# Reading a minibinder's interface with an acetyltransferase

Our starting design is a 68-residue helical minibinder against an acetyltransferase family protein from Eubacteriales, possibly a single domain of it.

Target: MKFEIKHFSDLTSSEVYSIARVRANVFILEQNILDEEDLDGIDLDAYHVFLKDEDIIAYCRILKPGAAYKDASIGRVLVAKEHRKKGIAEKMMIEAVKFIFEEMNENSITISAQEYVSRLYESIGFVKIGEVYDEVGIPHIKMTLVK

Starting binder: MTIIERIEEALEEARYNGSDYRLYVLMLFVLAGVEIDEEAFLSADTPEAMEAIAREALEKLRELRARR

Computed backbone of the complex, before any changes:
Amino acid sequence: MKFEIKHFSDLTSSEVYSIARVRANVFILEQNILDEEDLDGIDLDAYHVFLKDEDIIAYCRILKPGAAYKDASIGRVLVAKEHRKKGIAEKMMIEAVKFIFEEMNENSITISAQEYVSRLYESIGFVKIGEVYDEVGIPHIKMTLVK
Amino acid sequence: MTIIERIEEALEEARYNGSDYRLYVLMLFVLAGVEIDEEAFLSADTPEAMEAIAREALEKLRELRARR
Repeated sequence: MKFEIKHFSDLTSSEVYSIARVRANVFILEQNILDEEDLDGIDLDAYHVFLKDEDIIAYCRILKPGAAYKDASIGRVLVAKEHRKKGIAEKMMIEAVKFIFEEMNENSITISAQEYVSRLYESIGFVKIGEVYDEVGIPHIKMTLVK
Repeated sequence: MTIIERIEEALEEARYNGSDYRLYVLMLFVLAGVEIDEEAFLSADTPEAMEAIAREALEKLRELRARR
């Protein structure tokens, strides 16, 4: 399986449409997150990571240092419902981490993880920081990975 | 900031700052659940033509938000 990683400026209009659709389906419709909360204004200067099989079946967003945290970050992690529990999210996160360390030349990553998925992130080397907190009505925990 | 405010801000930037902002406006409309004539919007030859298409989509979005 081959993940694509593109800065917003390198996306085609078809890719922009497909990314927006899958994010709305999972976060806004499935998880009941408000569109104002998903639409945080930073997609334009982000890298978009996706796997497609006709449609996008997995996606995440890579943020440069300073956008959400002083570190680079990964968020908006999703796998389409029909493709879950097949290790796709783990493989995608490994590719995103590799891109941050090798192509962006960053040394550390900070994420705000939905707490129930934190075990997956621990399996790739992320370490929990601090306490569980509420974000958009869902328990989250901050996690970091240092090169 | 509301989604309408984000779209209005991005549309103003698209007037002056190129095709990346047009694609970003498209992304915002799709995430907000409003249809826009994508081909016409992306290919509009003048800022005024682009803005007219986006304004139509914004009116639909305002109607949807008035129902919430």

The binder's second helix supplies most contacts, lying across the target's Phe8, Val16, Ala20, Leu39 and Leu44. From its first helix, Arg6 hydrogen-bonds to the backbone of target Leu39 and Asp40. All structures and verdicts on binding here are computed, not measured.

Every change is made in the binder, starting from the baseline, the best design so far.

## Design 1

Problem: We change alanine 10 to methionine, aspartate 20 to asparagine and lysine 60 to arginine. Only Asp20 has a steady contact, with target Ser9. Does this favour predicted binding or disfavour it?

Solution: It strongly disfavours it. No reliable pose emerges, so we cannot tell which change is responsible.

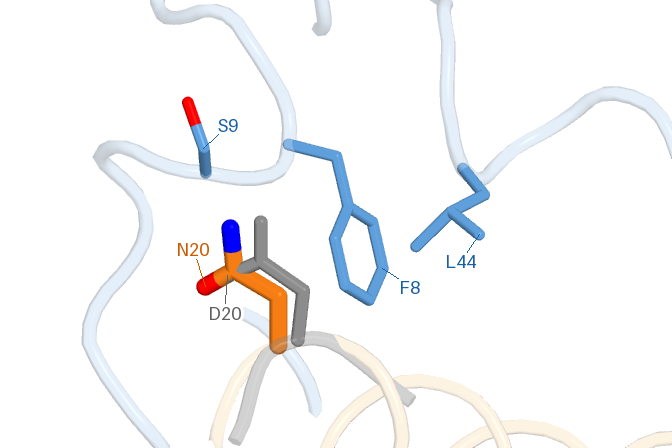
Aspartate 20 to asparagine, overlaid on the baseline pose near target Phe8, Ser9 and Leu44, with the old side chain gray, the new orange and target residues blue. The close-ups each come from a single predicted structure, whose polar contacts are dashed; only those that persist from model to model count as bonds in the text.

## Design 2

Problem: Take isoleucine 3 to alanine, aspartate 20 to alanine and tyrosine 21 to arginine. These touch target Leu39, Ser9 and Leu44, respectively. Is predicted binding diminished?

Solution: Yes, greatly, and the binder's placement is uncertain. Trimming two side chains and putting a charge beside a leucine plausibly costs packing.

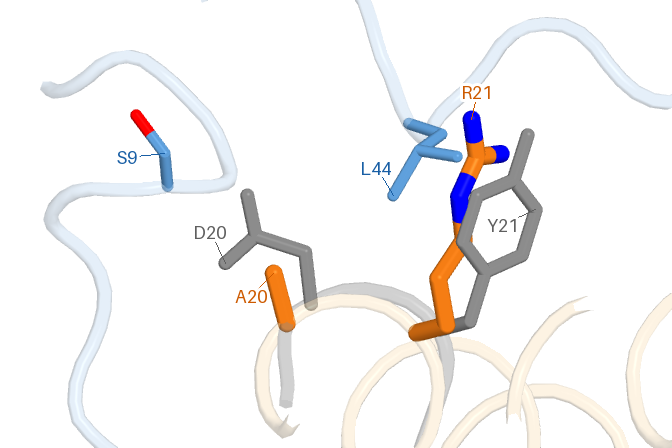
Aspartate 20 to alanine and tyrosine 21 to arginine, overlaid on the baseline pose near target Ser9 and Leu44.

## Design 3

Problem: Neither Ala10 nor Ser19 steadily touches the target. Explain what changing alanine 10 to methionine and serine 19 to glutamate does to modelled binding.

Solution: It impairs it. Neither new residue finds a steady partner, and binder Arg6 loses its hydrogen bond to target Asp40's backbone, which may contribute.

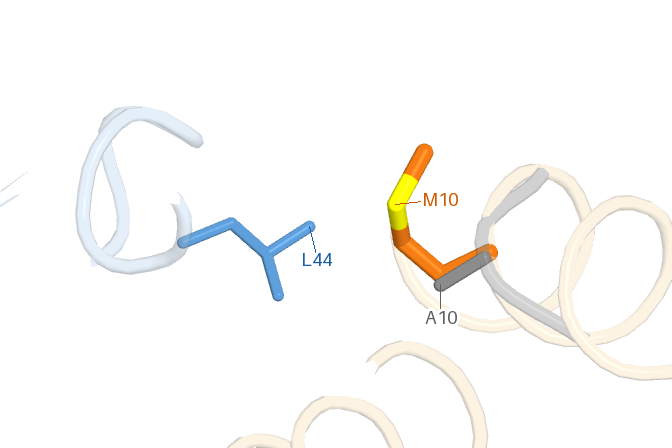
Alanine 10 to methionine, with target Leu44.

## Design 4

Problem: We change arginine 6 to lysine, tyrosine 24 to glutamine, methionine 27 to tyrosine and leucine 28 to tyrosine. On the target, Arg6 holds the Leu39–Asp40 backbone, Tyr24 touches Phe8, Gly41 and Leu44, Met27 meets Val16 and Asp43, and Leu28 meets Leu39. Is the predicted effect beneficial, detrimental or neutral?

Solution: Severely detrimental, with no dependable complex. Removing one central ring while adding two nearby probably spoils the fit.

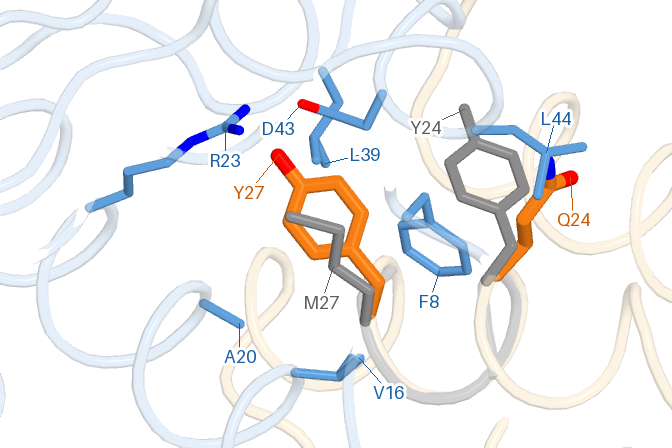
Methionine 27 to tyrosine and tyrosine 24 to glutamine, overlaid on the baseline pose near target Phe8, Val16 and Leu39.

## Design 5

Problem: Try alanine 10 to methionine with leucine 31 to arginine. Ala10 has no steady partner; Leu31 rests against target Ala20, Arg23, Ala24 and Leu39. Is binding expected to gain or suffer?

Solution: It is expected to suffer badly, and no trustworthy pose results. Arginine may be awkward in this arrangement, but the paired changes leave the cause open.

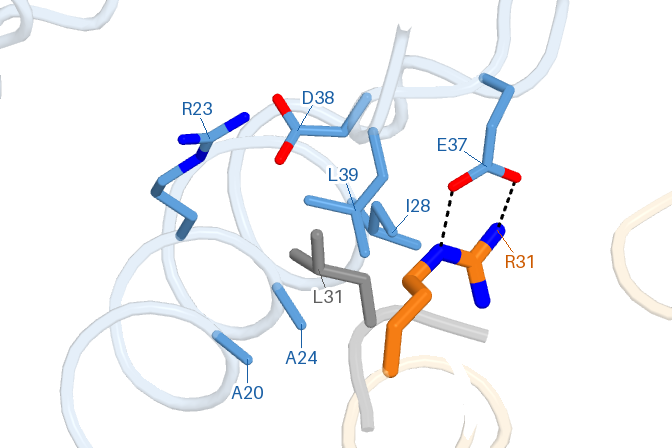
Leucine 31 to arginine, with target Ala20, Arg23, Glu37 and Leu39.

## Design 6

Problem: Consider methionine 1 to glutamine, leucine 28 to proline, alanine 32 to glycine and arginine 68 to aspartate. Leu28 contacts target Leu39; the others only graze the target's Leu34–Glu36 stretch. Does predicted binding weaken?

Solution: Yes, sharply, leaving the pose unresolved. Proline and glycine may destabilise the binder's second helix, and Asp68 could repel the target's acidic loop.

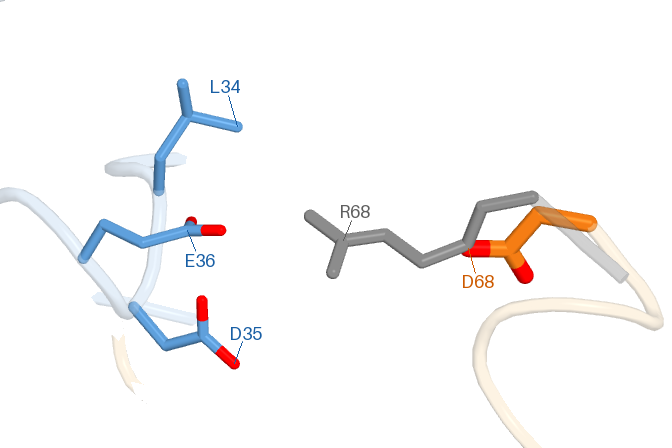
Arginine 68 to aspartate, overlaid on the baseline pose near target Leu34, Asp35 and Glu36.

## Design 7

Problem: We change glutamate 13 to alanine, aspartate 20 to asparagine and leucine 31 to arginine. Glu13 has no steady contact, Asp20 touches target Ser9, and Leu31 sits by target Ala20, Arg23, Ala24 and Leu39. What happens to modelled binding?

Solution: It is enhanced, and this becomes the baseline. The pose shifts. Asn20 hydrogen-bonds to the backbone of target Phe8 and Leu11, Arg31 forms a salt bridge with target Glu37, and Ala13 brushes target Leu44. Asparagine's amide can donate hydrogen bonds, which aspartate normally cannot. Yet Asn20 and Arg31 each appeared in an earlier losing design, so the combination seems to matter.

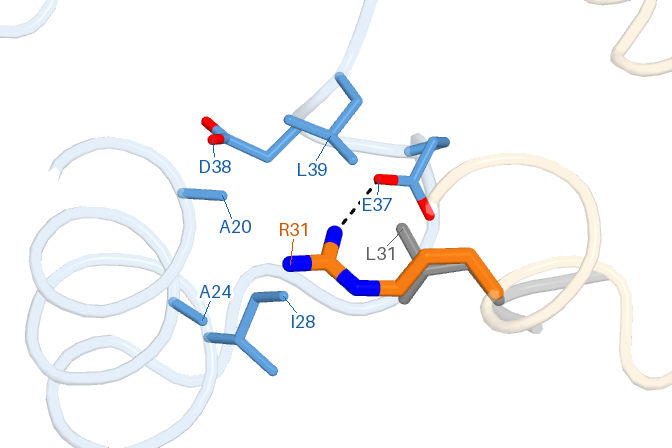
Leucine 31 to arginine, with the old binder overlaid on the new pose near target Glu37, Asp38 and Leu39.

## Design 8

Problem: Now take alanine 10 to glycine, alanine 13 to proline, leucine 23 to glycine and tyrosine 24 to phenylalanine. On the target, both alanines skim Leu44, Leu23 touches Ser13 and Val16, and Tyr24 hydrogen-bonds to Asp43 and the Asp40–Gly41 backbone. Label the predicted effect: beneficial, detrimental or neutral.

Solution: Highly detrimental; no convincing pose remains. Phenylalanine lacks tyrosine's hydroxyl, but three helix-weakening changes could equally be responsible.

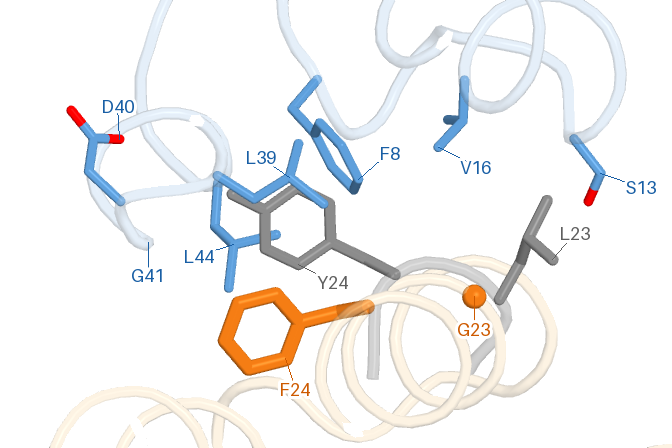
Tyrosine 24 to phenylalanine and leucine 23 to glycine, overlaid on the baseline pose near target Val16, Asp40 and Gly41.

## Design 9

Problem: Ala10 lightly touches target Leu44, and Leu28 lies against target Leu39. Does changing alanine 10 to methionine and leucine 28 to valine favour predicted binding or disfavour it?

Solution: It favours it, and both changes enter the baseline. Met10 reaches target Gly41 and Leu44, Val28 keeps its leucine partner, and binder Tyr24 and Met27 gain contact with target Val16. Methionine found no steady partner in design 3, so the shifted pose may have brought this patch within reach. Valine's share is unknown.

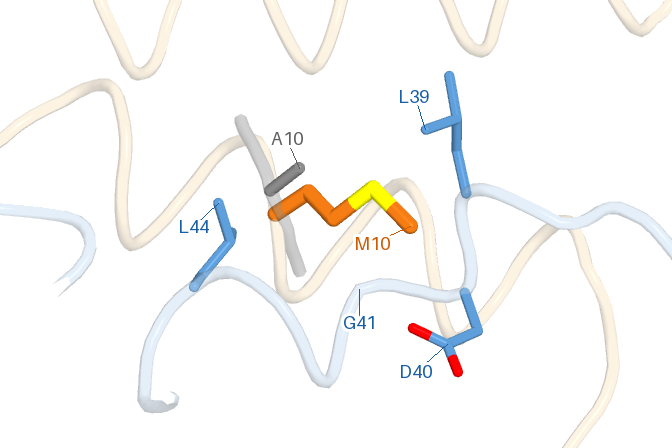
Alanine 10 to methionine, with target Gly41 and Leu44.

## Design 10

Problem: We change serine 19 to aspartate, asparagine 20 to methionine, tyrosine 24 to lysine and arginine 31 to glutamine. On the target, the first three hydrogen-bond to Ser13, the Phe8 and Leu11 backbone, and the Asp40–Asp43 stretch, respectively; Arg31 pairs with Glu37. Is computed binding diminished?

Solution: Yes, drastically, with no credible placement. Disturbing so many polar contacts together probably leaves little to orient the helix.

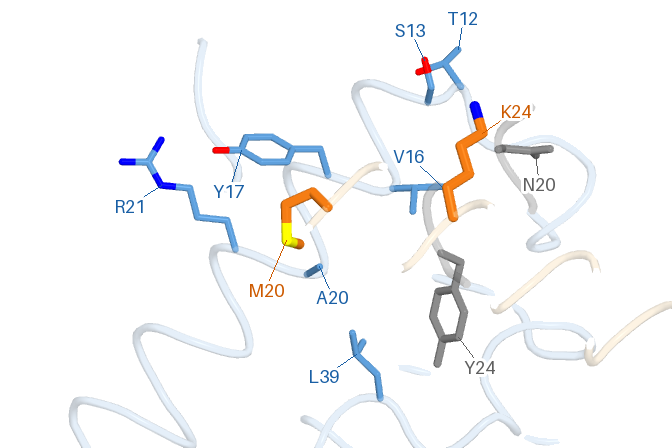
Tyrosine 24 to lysine and asparagine 20 to methionine, with target Ser13, Val16 and Leu39.

## Design 11

Problem: Take alanine 13 to valine, serine 19 to glutamate, lysine 60 to arginine and leucine 64 to methionine. Ala13 grazes target Leu44, Ser19 hydrogen-bonds to target Ser13, and the others lack steady contacts. Explain the effect on predicted binding.

Solution: Predicted binding improves, and all four changes join the baseline. Val13 packs against target Leu44, and binder Arg6 regains its bond to target Asp40's backbone. Glu19 gives up the serine's hydrogen bond, while Arg60 and Met64 stay off the interface. Valine's extra nonpolar bulk is a plausible, though unisolated, cause.

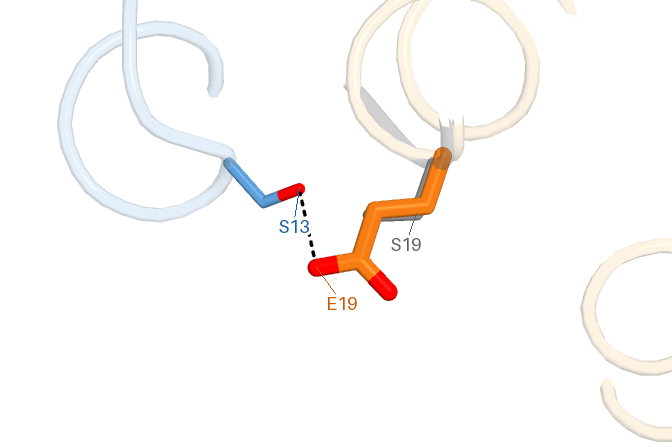
Serine 19 to glutamate, with target Ser13.

## Design 12

Problem: Consider glutamate 19 to threonine, asparagine 20 to leucine, tyrosine 21 to valine and arginine 31 to asparagine. On the target, Glu19 brushes Ser13, Asn20 bonds to the Phe8 and Leu11 backbone, Tyr21 covers Phe8, Ser9 and Leu44, and Arg31 pairs with Glu37. Which label fits the prediction: beneficial, detrimental or neutral?

Solution: Detrimental, by a wide margin. Leu20 packs against the target without those hydrogen bonds, Val21 hardly reaches it, and Asn31 touches target Ile28 but forms no salt bridge. The new packing apparently cannot repay the losses.

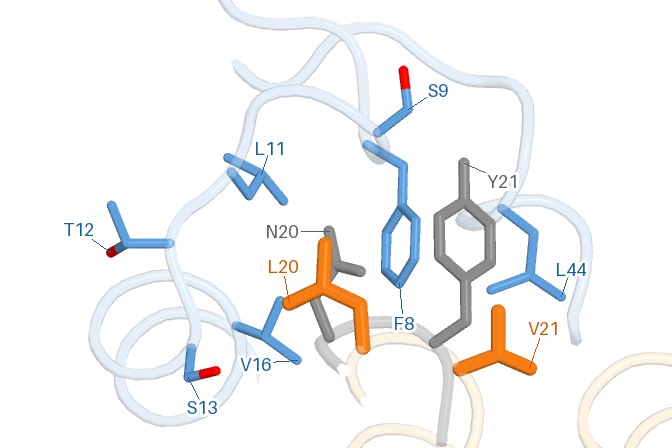
Asparagine 20 to leucine and tyrosine 21 to valine, with target Phe8, Ser9 and Leu44.

## Design 13

Problem: Tyr24 hydrogen-bonds to target Asp40, Gly41 and Asp43, while Arg31 pairs with target Glu37. Do tyrosine 24 to tryptophan and arginine 31 to glutamate help or hinder modelled binding?

Solution: They hinder it greatly. Trp24 packs widely, reaching target Ile19 and Ala20, but loses tyrosine's hydrogen bonds. Glu31 bonds to the backbone of target Asp38 and Leu39, yet sits near Asp38's negative charge. Lost bonds and repulsion may both count.

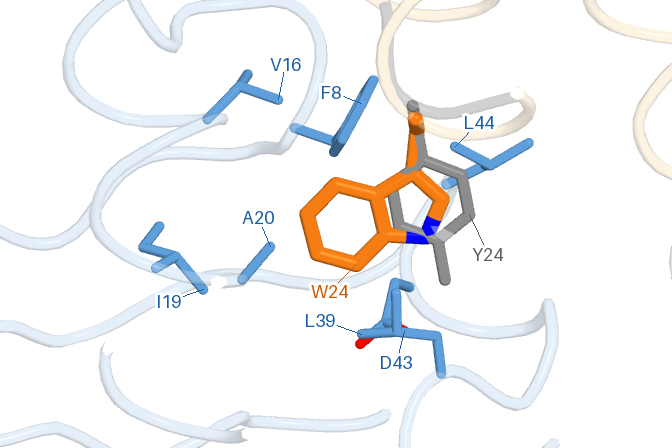
Tyrosine 24 to tryptophan, with target Phe8, Ile19, Ala20 and Asp43.

## Design 14

Problem: We change glutamate 19 to proline, tyrosine 21 to glycine and arginine 31 to leucine. On the target, Glu19 skims Ser13, Tyr21 lies over Phe8, Ser9 and Leu44, and Arg31 bonds to Glu37 and the Ala20 backbone. Is binding predicted to fall?

Solution: Yes, steeply. Pro19 has no steady contact, Gly21 scarcely touches the target, and Leu31 retains only target Leu39. Losing both ring and salt bridge is the likely cost, perhaps compounded by a less stable helix.

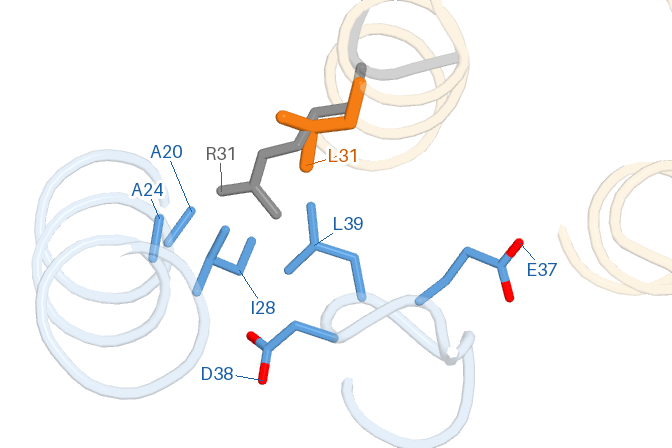
Arginine 31 to leucine, with target Ala20, Glu37 and Leu39.

## Design 15

Problem: Try asparagine 20 to lysine, tyrosine 24 to glutamine and arginine 31 to leucine. The old residues bond to the target at Phe8 and Leu11, around Asp40, and at Glu37, respectively. Explain what this does to expected binding.

Solution: It impairs it severely, and no pose is dependable. Glutamine can hydrogen-bond but probably cannot fill the ring's space, and leucine cannot form a salt bridge.

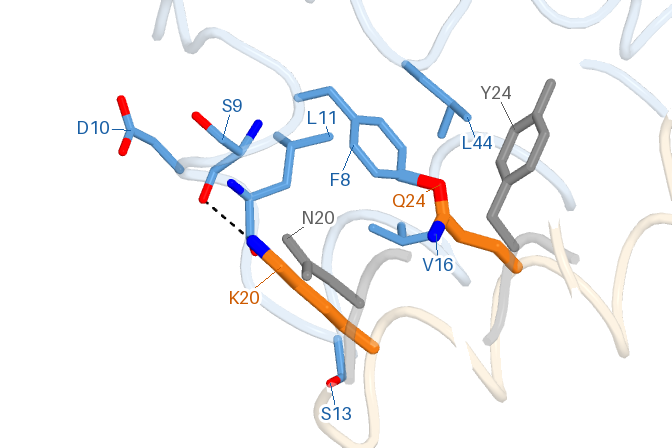
Tyrosine 24 to glutamine and asparagine 20 to lysine, with target Phe8, Leu11 and Val16.

## Design 16

Problem: Take methionine 10 to glutamate, tyrosine 24 to valine, methionine 27 to alanine and arginine 31 to lysine. On the target, Met10 covers Gly41 and Leu44, Tyr24 spans Phe8 to Asp43, Met27 touches Val16, Tyr17 and Ala20, and Arg31 meets Glu37. Choose a label for the predicted effect: beneficial, detrimental or neutral.

Solution: Strongly detrimental, with the complex left uncertain. Lysine preserves the charge, but the other changes likely strip away much of the nonpolar contact.

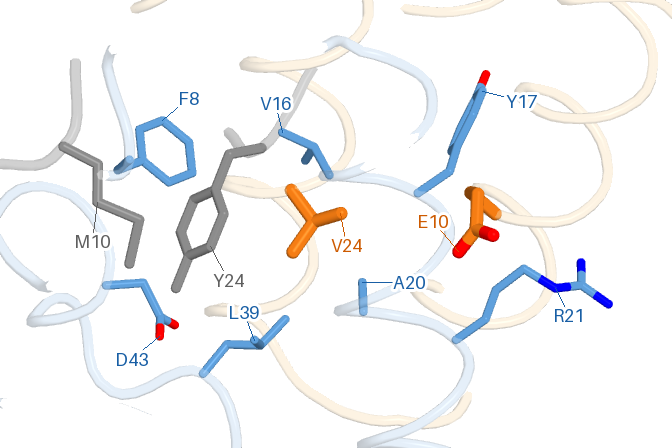
Tyrosine 24 to valine and methionine 10 to glutamate, with target Phe8, Val16 and Leu39.

## Design 17

Problem: We change valine 13 to alanine, tyrosine 21 to isoleucine and tyrosine 24 to arginine. All three touch target Leu44, and both tyrosines contact target Phe8. Does this favour computed binding or disfavour it?

Solution: It heavily disfavours it, giving no reliable pose. Earlier baselines tolerated Ala13, so suspicion falls on the two lost rings.

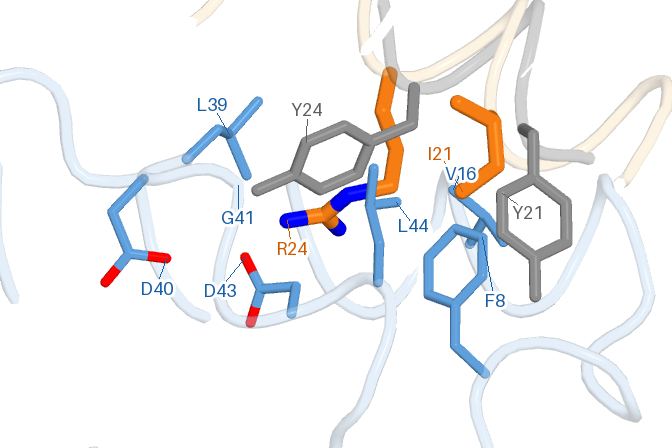
Tyrosine 24 to arginine and tyrosine 21 to isoleucine, overlaid on the baseline pose near target Phe8, Asp43 and Leu44.

## Design 18

Problem: Consider asparagine 20 to threonine, tyrosine 24 to leucine and arginine 31 to leucine. On the target, Asn20 holds the Phe8 and Leu11 backbone, Tyr24 the Asp40–Asp43 stretch, and Arg31 holds Glu37. Is predicted binding diminished?

Solution: Yes, greatly, and the binder has no settled placement. Leucine side chains cannot hydrogen-bond, and threonine may be too short to replace asparagine.

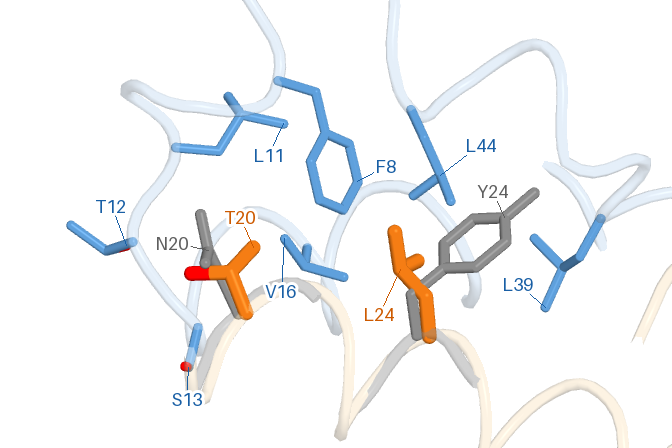
Tyrosine 24 to leucine and asparagine 20 to threonine, overlaid on the baseline pose near target Phe8, Leu11 and Leu39.

## What this target asks of a binder

Design 11 is the best overall, predicted to bind far better than the start, with a confidently modelled interface.

Final binder: MTIIERIEEMLEVARYNGENYRLYVLMVFVRAGVEIDEEAFLSADTPEAMEAIAREALERLREMRARR

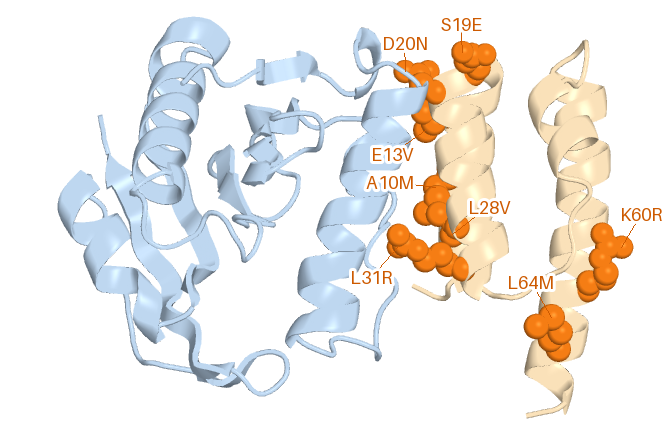
The final complex, with the target pale blue, the binder pale orange and side chains that differ from the start as orange spheres.

Because changes always came in groups, each position's role is an inference. The predictions favour three polar anchors along the binder's second helix: Asn20 for the backbone of target Phe8 and Leu11; Tyr24, whose ring packs among nonpolar residues while its hydroxyl can reach the target's Asp40–Asp43 stretch; and Arg31, long and positive, for target Glu37. Binder Arg6 adds a bond to target Asp40's backbone.

Around these anchors, the predictions favour nonpolar cover: binder Met10, Val13 and Tyr21 over target Leu44, Leu23 and Met27 over target Val16, and Val28 against target Leu39. They argue against replacing either interface tyrosine, trading the anchors' hydrogen bonds for packing alone, placing acids beside the target's acidic loop, and putting proline or glycine into the contacting helices.